Scientist: The target is the ethanolamine utilization protein EutQ: MTGVTVTKPSYSAAEDRDFGPAKIEHRTAGTALSKLGTYFMVFQEDFYSDPWQLQYEESIFVIKGQLRIREGDKVTVGDPGDLVVLPKGVIVEYGGDIGTEVVLSITPVNWRDEI

The starting nanobody, numbered sequentially along its chain, is: EVQLVESGGGLVQPGGSLRLSCAASGSISGILSKAWYRQAPGKGRELVAGIYIGDILYYADSVKGRFTISRDNAKNTLYLQMNSLRPEDTAVYYCAFRLLSKTPLMGKNYWGQGTLVTVSS

Predicted complex (target, then binder):
């Protein structure tokens, strides 16, 4: 596919809950984008993910609910309308109220090829 | 498929030391992190220490200055040196490697079976 396209929510199978309390969808998969990846997340549980060291830069826009990003003892809170930014290399845990919805973008989306 | 086997647990008096080992075997590719977790009776599993990409080390506040995580890449082995042990360190200790995975954004954790550490008089 080339040109301007629209992707729609599907949240199809293959989520792995061992890595987080949220359902996640790579909403730009199969599009013409090669560097930017955009994911949507819906929190379904009220626990924090395991610590994750980011291999990319990330921004998270909070659509509804409350996002919580934990770094050791510190928690950064995102309310609806907030943009939470995460530099490459930080070690964080993802949490949020059940029903929290966010959209996040990462670059580069092909980070697995860079390792 | 990666397999992790912990060893070195046991009974020790307060103030004593133990060295835990975690031997990794099988297909070990795309390692994102290596860590020790512990789980005390009736409590959730907690991160104790980890080695992240760039050899960035993490220690839980409760173990800083007492525990040292290290690795031997030639032997595919992760270590946890535990000094000045306290009764509250009593737990089953687990080794975990997080490996690169095609679809899950944050990779996959693989766990050992655990080794029991008991600290008591």
């Amino acid at each position: 596919m080339t040109g301007v396209t629209v992707t729609k929510p599907s949240y199809s199978a293959a989520e792995d809950r061992d890595f987080g309390p949220a359902k996640i969808e790579h909403r730009t998969a199969g599009t013409a984008l090669s560097k930017l990846g955009t994911y949507f997340m819906v929190f379904q549980e009220d626990f924090y993910s395991d610590p994750w060291q980011l291999q990319y830069e990330e921004s998270i826009f909070v659509i509804k609910g409350q996002l919580r990003i934990r770094e050791g003892d510190k928690v950064t809170v995102g309310d609806p309308g907030d943009l939470v930014v995460l530099p490459k290399g930080v070690i964080v845990e993802y949490g949020g109220d059940i029903g929290t919805e966010v959209v996040l973008s990462i670059t580069p989306v092909n980070w697995r090829d860079e390792i | 498929e990666v397999q992790l086997v912990e060893s070195g647990g046991g009974l020790v008096q307060p103030g004593g030391s133990l060295r835990l080992s975690c031997a990794a075997s099988g297909s070990i590719s795309g390692i994102l992190s290596k860590a020790w977790y512990r789980q005390a009776p009736g409590k959730g599993r907690e991160l104790v220490a980890g080695i992240y990409i760039g050899d960035i080390l993490y220690y839980a506040d409760s173990v800083k200055g007492r525990f040292t995580i290290s690795r031997d890449n030639a032997k595919n082995t992760l270590y946890l040196q535990m000094n000045s042990l306290r009764p509250e360190d009593t737990a089953v200790y687990y080794c975990a490697f997080r490996l690169l995975s095609k679809t899950p954004l944050m990779g996959k954790n693989y766990w050992g079976q655990g080794t029991l550490v008991t600290v008591s008089s």

All structures and effects on binding here are computed predictions, not laboratory measurements.

What does Y52R+L100Y+M106R do?

Colleague: The modelled interface deteriorates sharply, and no reliable pose remains. The binder's Tyr52 in CDR2 normally rests on target Gln53 and Ile91. In CDR3, Leu100 meets target Trp111 and Arg112, and Met106 lies against target Phe19, Trp52 and Tyr94. Arginine may suit these greasy contacts poorly, but no mutation is isolated.

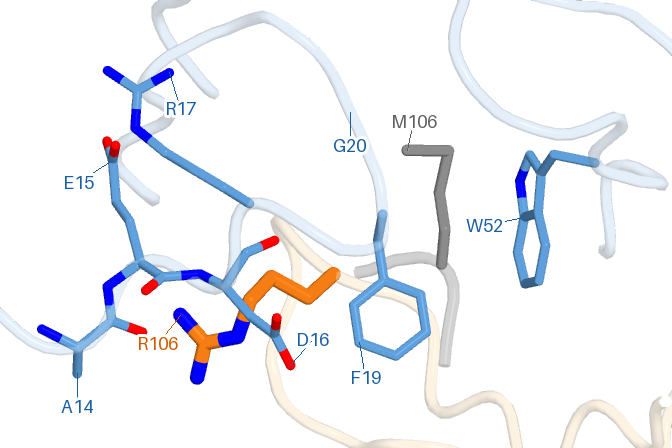
M106R near target Phe19 and Trp52, overlaid on the earlier pose, with the old side chain gray, the new one orange and target residues blue. Each close-up shows one of several predicted models, with close polar atoms joined by dashes; the description keeps to bonds found in a majority of the models.

Scientist: How about K102G+G107Y+N109R, all in CDR3?

Colleague: The predicted effect is strongly negative, with the binder's placement uncertain, so we keep the starting design. Its Lys102 and Gly107 only graze the target, while Asn109 hydrogen-bonds to target Asp50. Tyrosine may not fit where glycine sits, beside target Phe19 and Trp52.

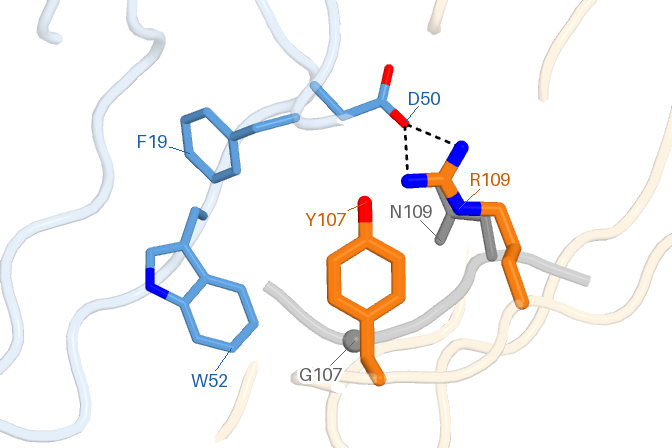
G107Y+N109R with target Phe19, Asp50 and Trp52.

Scientist: And L32I+Y52R+L100F?

Colleague: The modelled interface deteriorates badly and has no trustworthy pose. The binder's Leu32, in CDR1, ordinarily touches target Trp52 and Trp111. Isoleucine branches closer to the backbone and might fit differently, though this step also repeats Y52R and an aromatic at 100.

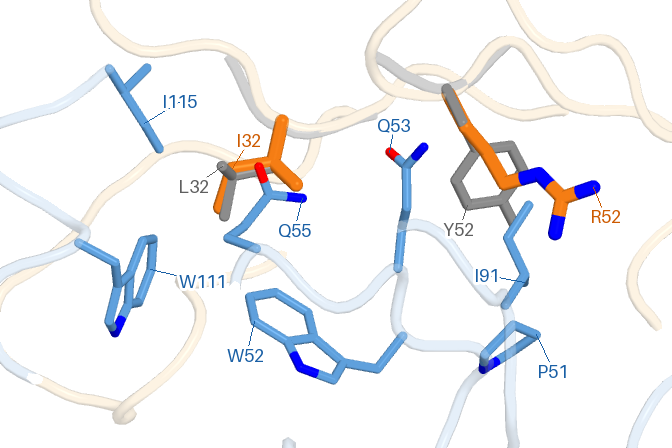
Y52R+L32I overlaid on the earlier pose, near target Gln53, Ile91 and Trp111.

Scientist: What comes of Y52V+R98M+G107I?

Colleague: A large negative predicted effect, without a dependable pose. The binder's Arg98 in CDR3 lies against target Phe19 and Trp52 and forms a salt bridge with Asp50. Methionine cannot supply that charge, valine shortens the reach at 52, and isoleucine adds bulk at 107. Any could matter.

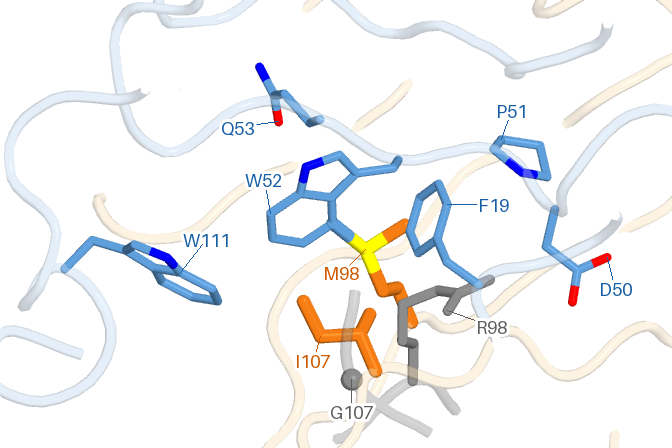
R98M+G107I with target Phe19, Asp50 and Trp52.

Scientist: What about L32Y+P104M+G107S?

Colleague: The modelled interface deteriorates severely, leaving the pose unresolved. The binder's Pro104 sits against target Asp16 and Phe19, and its backbone hydrogen-bonds to Arg112. Replacing both a proline and a glycine could reshape CDR3, while tyrosine at 32 could crowd the target's tryptophans.

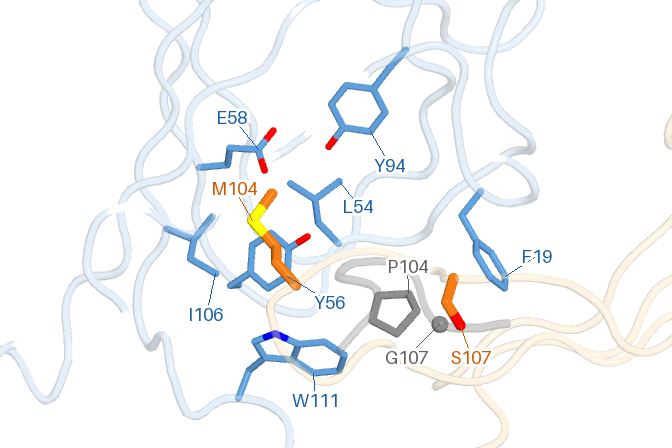
P104M+G107S overlaid on the earlier pose, with target Phe19, Tyr56 and Trp111.

Scientist: And the consecutive mutations L100E+S101P+K102H?

Colleague: The predicted effect is very negative, and no credible pose emerges. The binder's Ser101 makes a backbone hydrogen bond to target Arg112, which proline's constrained backbone might disturb. Glutamate also puts a charge where leucine meets target Trp111.

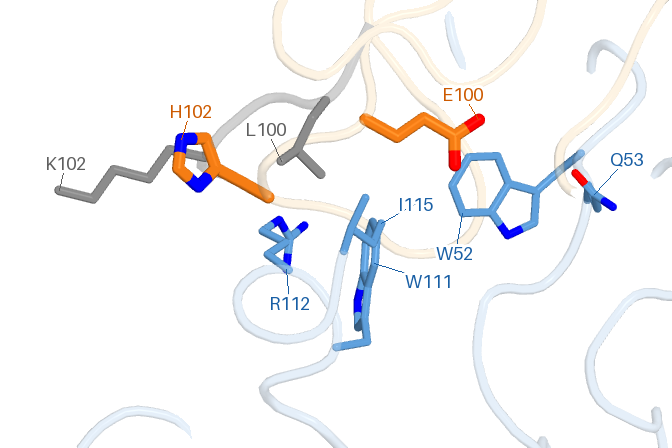
K102H+L100E overlaid on the earlier pose, near target Trp111 and Arg112.

Scientist: How does L100Q+S101R+L105Q fare?

Colleague: The modelled interface deteriorates greatly, with no settled pose. The binder's Leu105 in CDR3 nestles against target Tyr39 and Tyr56. Both replaced leucines face aromatic rings, which polar glutamine probably suits less well, though S101R may contribute.

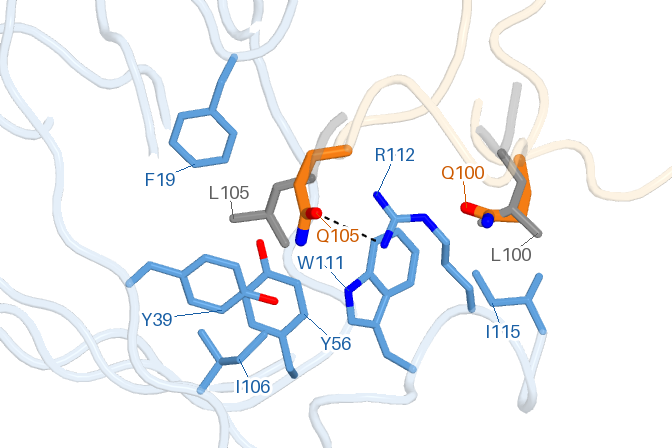
L105Q+L100Q with target Tyr39, Tyr56 and Trp111.

Scientist: What about M106L alone?

Colleague: The predicted effect is negative, so the starting design remains the current lead. Leucine still touches target Phe19 and Trp52 but loses Tyr94. The binder's Pro104 also loses target Phe19 and its bond to Arg112, and Leu105 loses target Tyr56. Methionine's longer, unbranched chain seems to seat the whole loop.

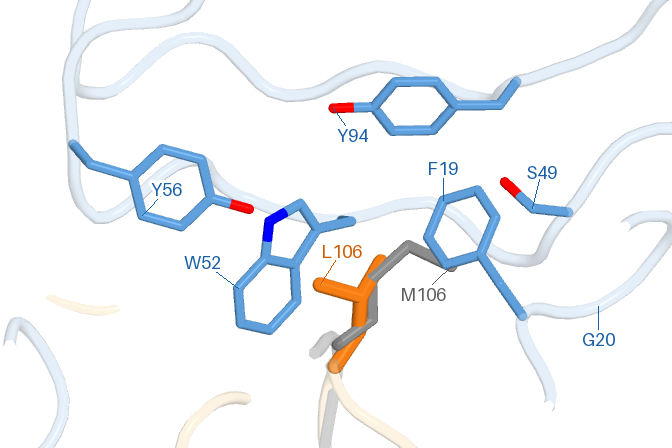
M106L among target Phe19, Trp52 and Tyr94.

Scientist: What happens with Y52F+L100I+P104S?

Colleague: The modelled interface improves, making this the current lead. The binder's Phe52 keeps target Gln53 and Ile91 and adds Pro51, which binder Tyr58 now touches too. Ile100 trades target Trp111 for Ile115 while keeping Arg112. Ser104 gives up proline's packing but retains the backbone bond to target Arg112. Tyrosine's hydroxyl looks dispensable at 52, but the credit cannot be divided.

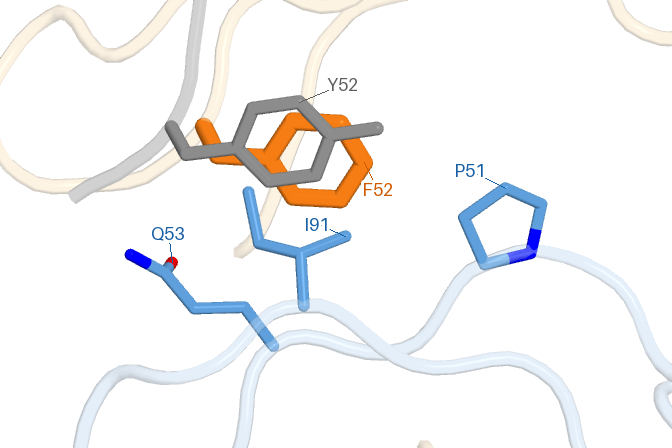
Y52F with target Pro51, Gln53 and Ile91.

Scientist: From there, F52R+L105M+N109F?

Colleague: The predicted effect is heavily negative, despite new contacts. The binder's Met105 adds target Ile24, Leu104 and Ile106, plus a backbone bond to Trp111, and binder Phe109 settles against target Phe19, Gly20 and Asp50. However, binder Arg52 retains only target Ile91, and binder Leu32 loses target Gln55 and Trp111. Those losses may outweigh the gains.

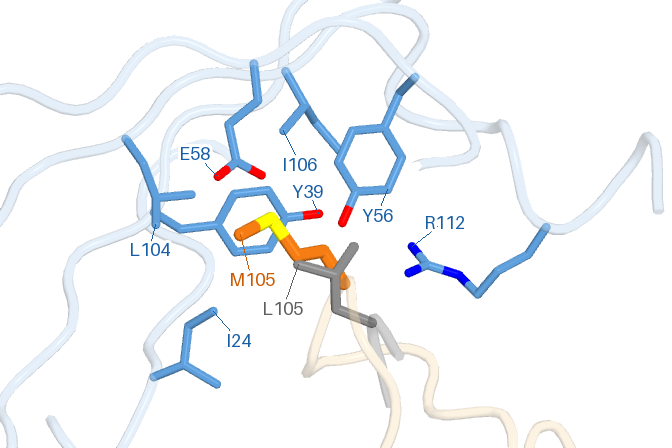
L105M with target Ile24, Tyr39, Tyr56 and Ile106.

Scientist: And I31V+I53R+I56V?

Colleague: The predicted effect is positive, and all three join the current lead. In CDR2, Arg53 keeps the backbone bond to target Gln53, adds a hydrogen bond to Gln55 and lies against Ile115. The binder's Val56 still touches target Ile91, and position 31 has no lasting contact either way. Arginine's long chain and polar tip are a plausible cause, though not tested alone.

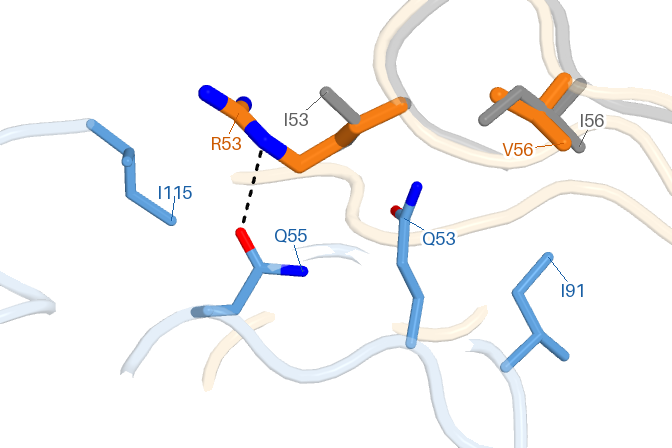
I53R+I56V with target Gln53, Gln55, Ile91 and Ile115.

Scientist: What does V56G+S101R+S104Y give?

Colleague: The modelled interface deteriorates. The binder's Gly56 hardly reaches target Ile91, and Arg101 loses the backbone bond to target Arg112, which Tyr104 keeps. Binder Lys64 gains a salt bridge with target Asp73, but binder Arg98 loses its own with Asp50, and Leu105 trades target Tyr56 for Ile24. Placing arginine beside the target's arginine may unsettle CDR3.

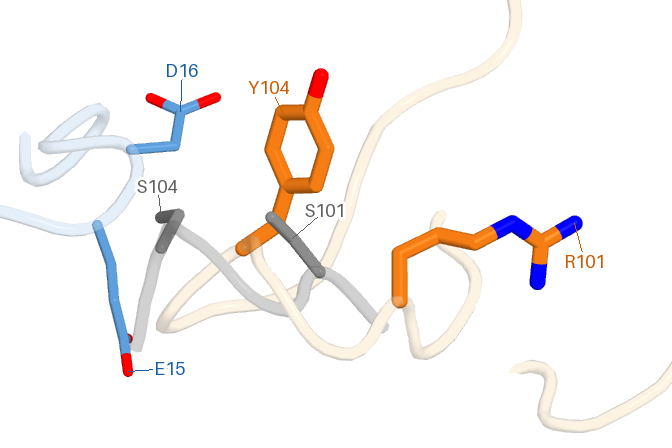
S104Y+S101R with target Glu15 and Asp16.

Scientist: What about L32K+R53L+Y58M?

Colleague: The predicted effect is strongly negative, with no convincing pose. Lysine brings charge to where the binder's Leu32 meets target Trp52, Gln55 and Trp111. Leucine at 53 cannot make arginine's bond to target Gln55, and methionine replaces the ring resting on target Pro51. Their shares are unknown.

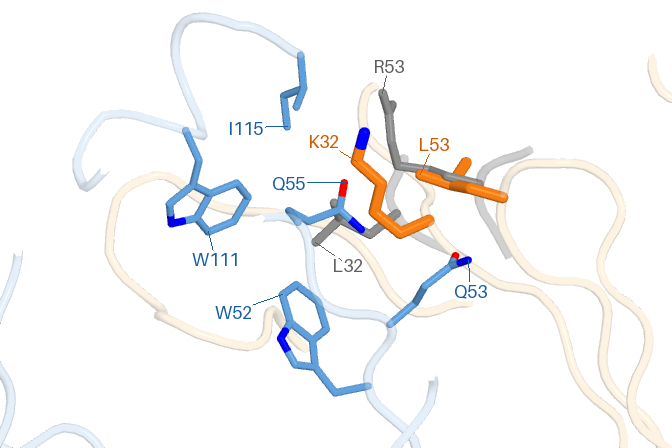
L32K+R53L with target Trp52, Gln55 and Trp111.

Scientist: And L32F+R98G+T103P?

Colleague: The modelled interface deteriorates drastically, and the pose is uncertain. Glycine removes the binder's Arg98 side chain from target Phe19, Trp52 and Asp50, and phenylalanine may crowd position 32. Binder Thr103 makes no regular contact, but proline there could bend CDR3.

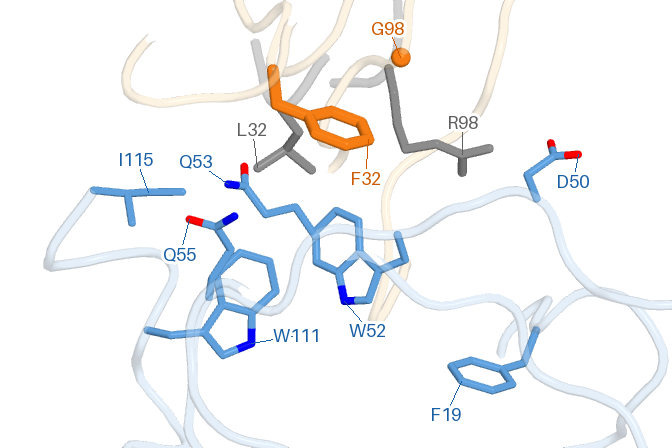
L32F+R98G with target Phe19, Asp50, Trp52 and Trp111.

Scientist: How does I100P do by itself?

Colleague: The predicted effect is about neutral, and the current lead keeps isoleucine. By now the binder's Ile100 touches target Trp111, Arg112 and Ile115. Proline holds the first two, suggesting a compact nonpolar residue is enough.

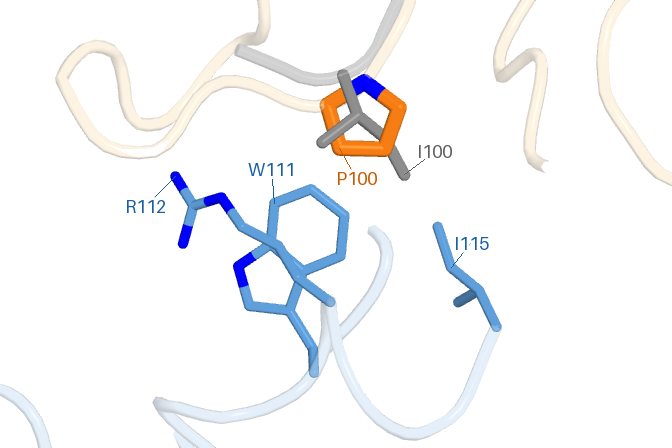
I100P with target Trp111, Arg112 and Ile115.

Scientist: And Y58L, in CDR2?

Colleague: The modelled interface improves, so this becomes the current lead. Leucine gives up tyrosine's contact with target Pro51 and only brushes Ile91. The binder's Arg98 exchanges its salt bridge with target Asp50 for a hydrogen bond to the Pro51 backbone. Binder Tyr37 loses its bond to target Asp50, and Val56 its contact with target Ile91. These contacts don't readily explain the gain.

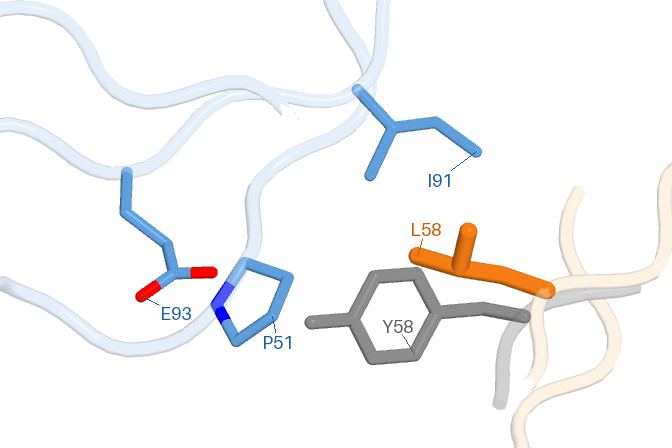
Y58L with target Pro51, Ile91 and Glu93.

Scientist: What about K34M, in CDR1?

Colleague: The modelled interface is essentially unchanged, and lysine stays. Neither side chain makes steady contact with the target, which fits that result.

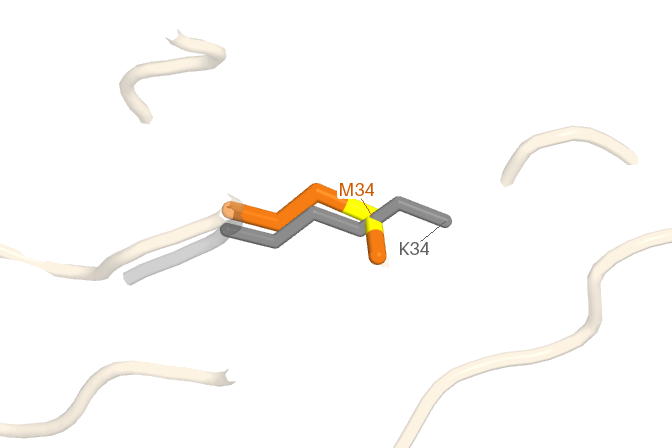
K34M, with no target residue close enough to be drawn.

Scientist: Which design comes out best overall?

Colleague: The one carrying I31V+Y52F+I53R+I56V+Y58L+L100I+P104S. Its modelled interface is confident and greatly improved over the start: EVQLVESGGGLVQPGGSLRLSCAASGSISGVLSKAWYRQAPGKGRELVAGIFRGDVLLYADSVKGRFTISRDNAKNTLYLQMNSLRPEDTAVYYCAFRLISKTSLMGKNYWGQGTLVTVSS

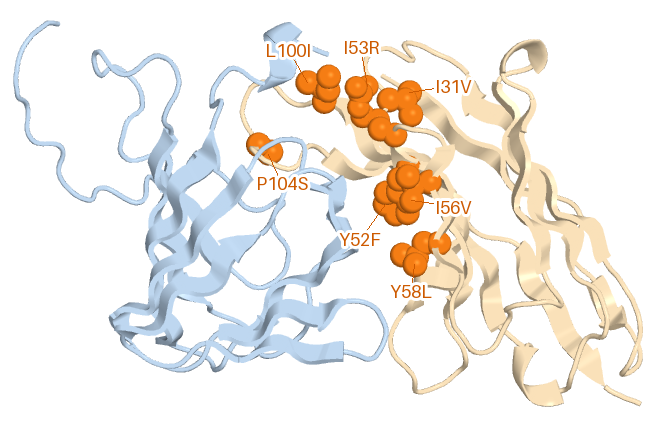
The whole final complex, with the target pale blue, the binder pale orange and side chains that differ from the start as orange spheres.

Scientist: So what does this target want from a binder?

Colleague: The predictions favor nonpolar side chains of the right shape against its aromatics: binder Leu32 on target Trp52 and Trp111, Leu105 on Tyr39 and Tyr56, and Met106 on Phe19, Trp52 and Tyr94. Methionine over leucine at 106 is directly tested, as is the tolerance for either isoleucine or proline at 100.

In CDR2 they favor phenylalanine at 52 against target Gln53 and Ile91, arginine at 53 reaching target Gln55, and leucine over tyrosine at 58. Serines at binder positions 101 and 104 hold target Arg112 through backbone bonds, and binder Asn109 bonds to target Asp50. Binder Arg98 stays against target Trp52, though its salt bridge appears dispensable.

The predictions discourage arginine at binder positions 52 and 101, charged or aromatic replacements at 32 and 100, and replacing Arg98 or Gly107. Those warnings all come from combined mutations, so each is tentative.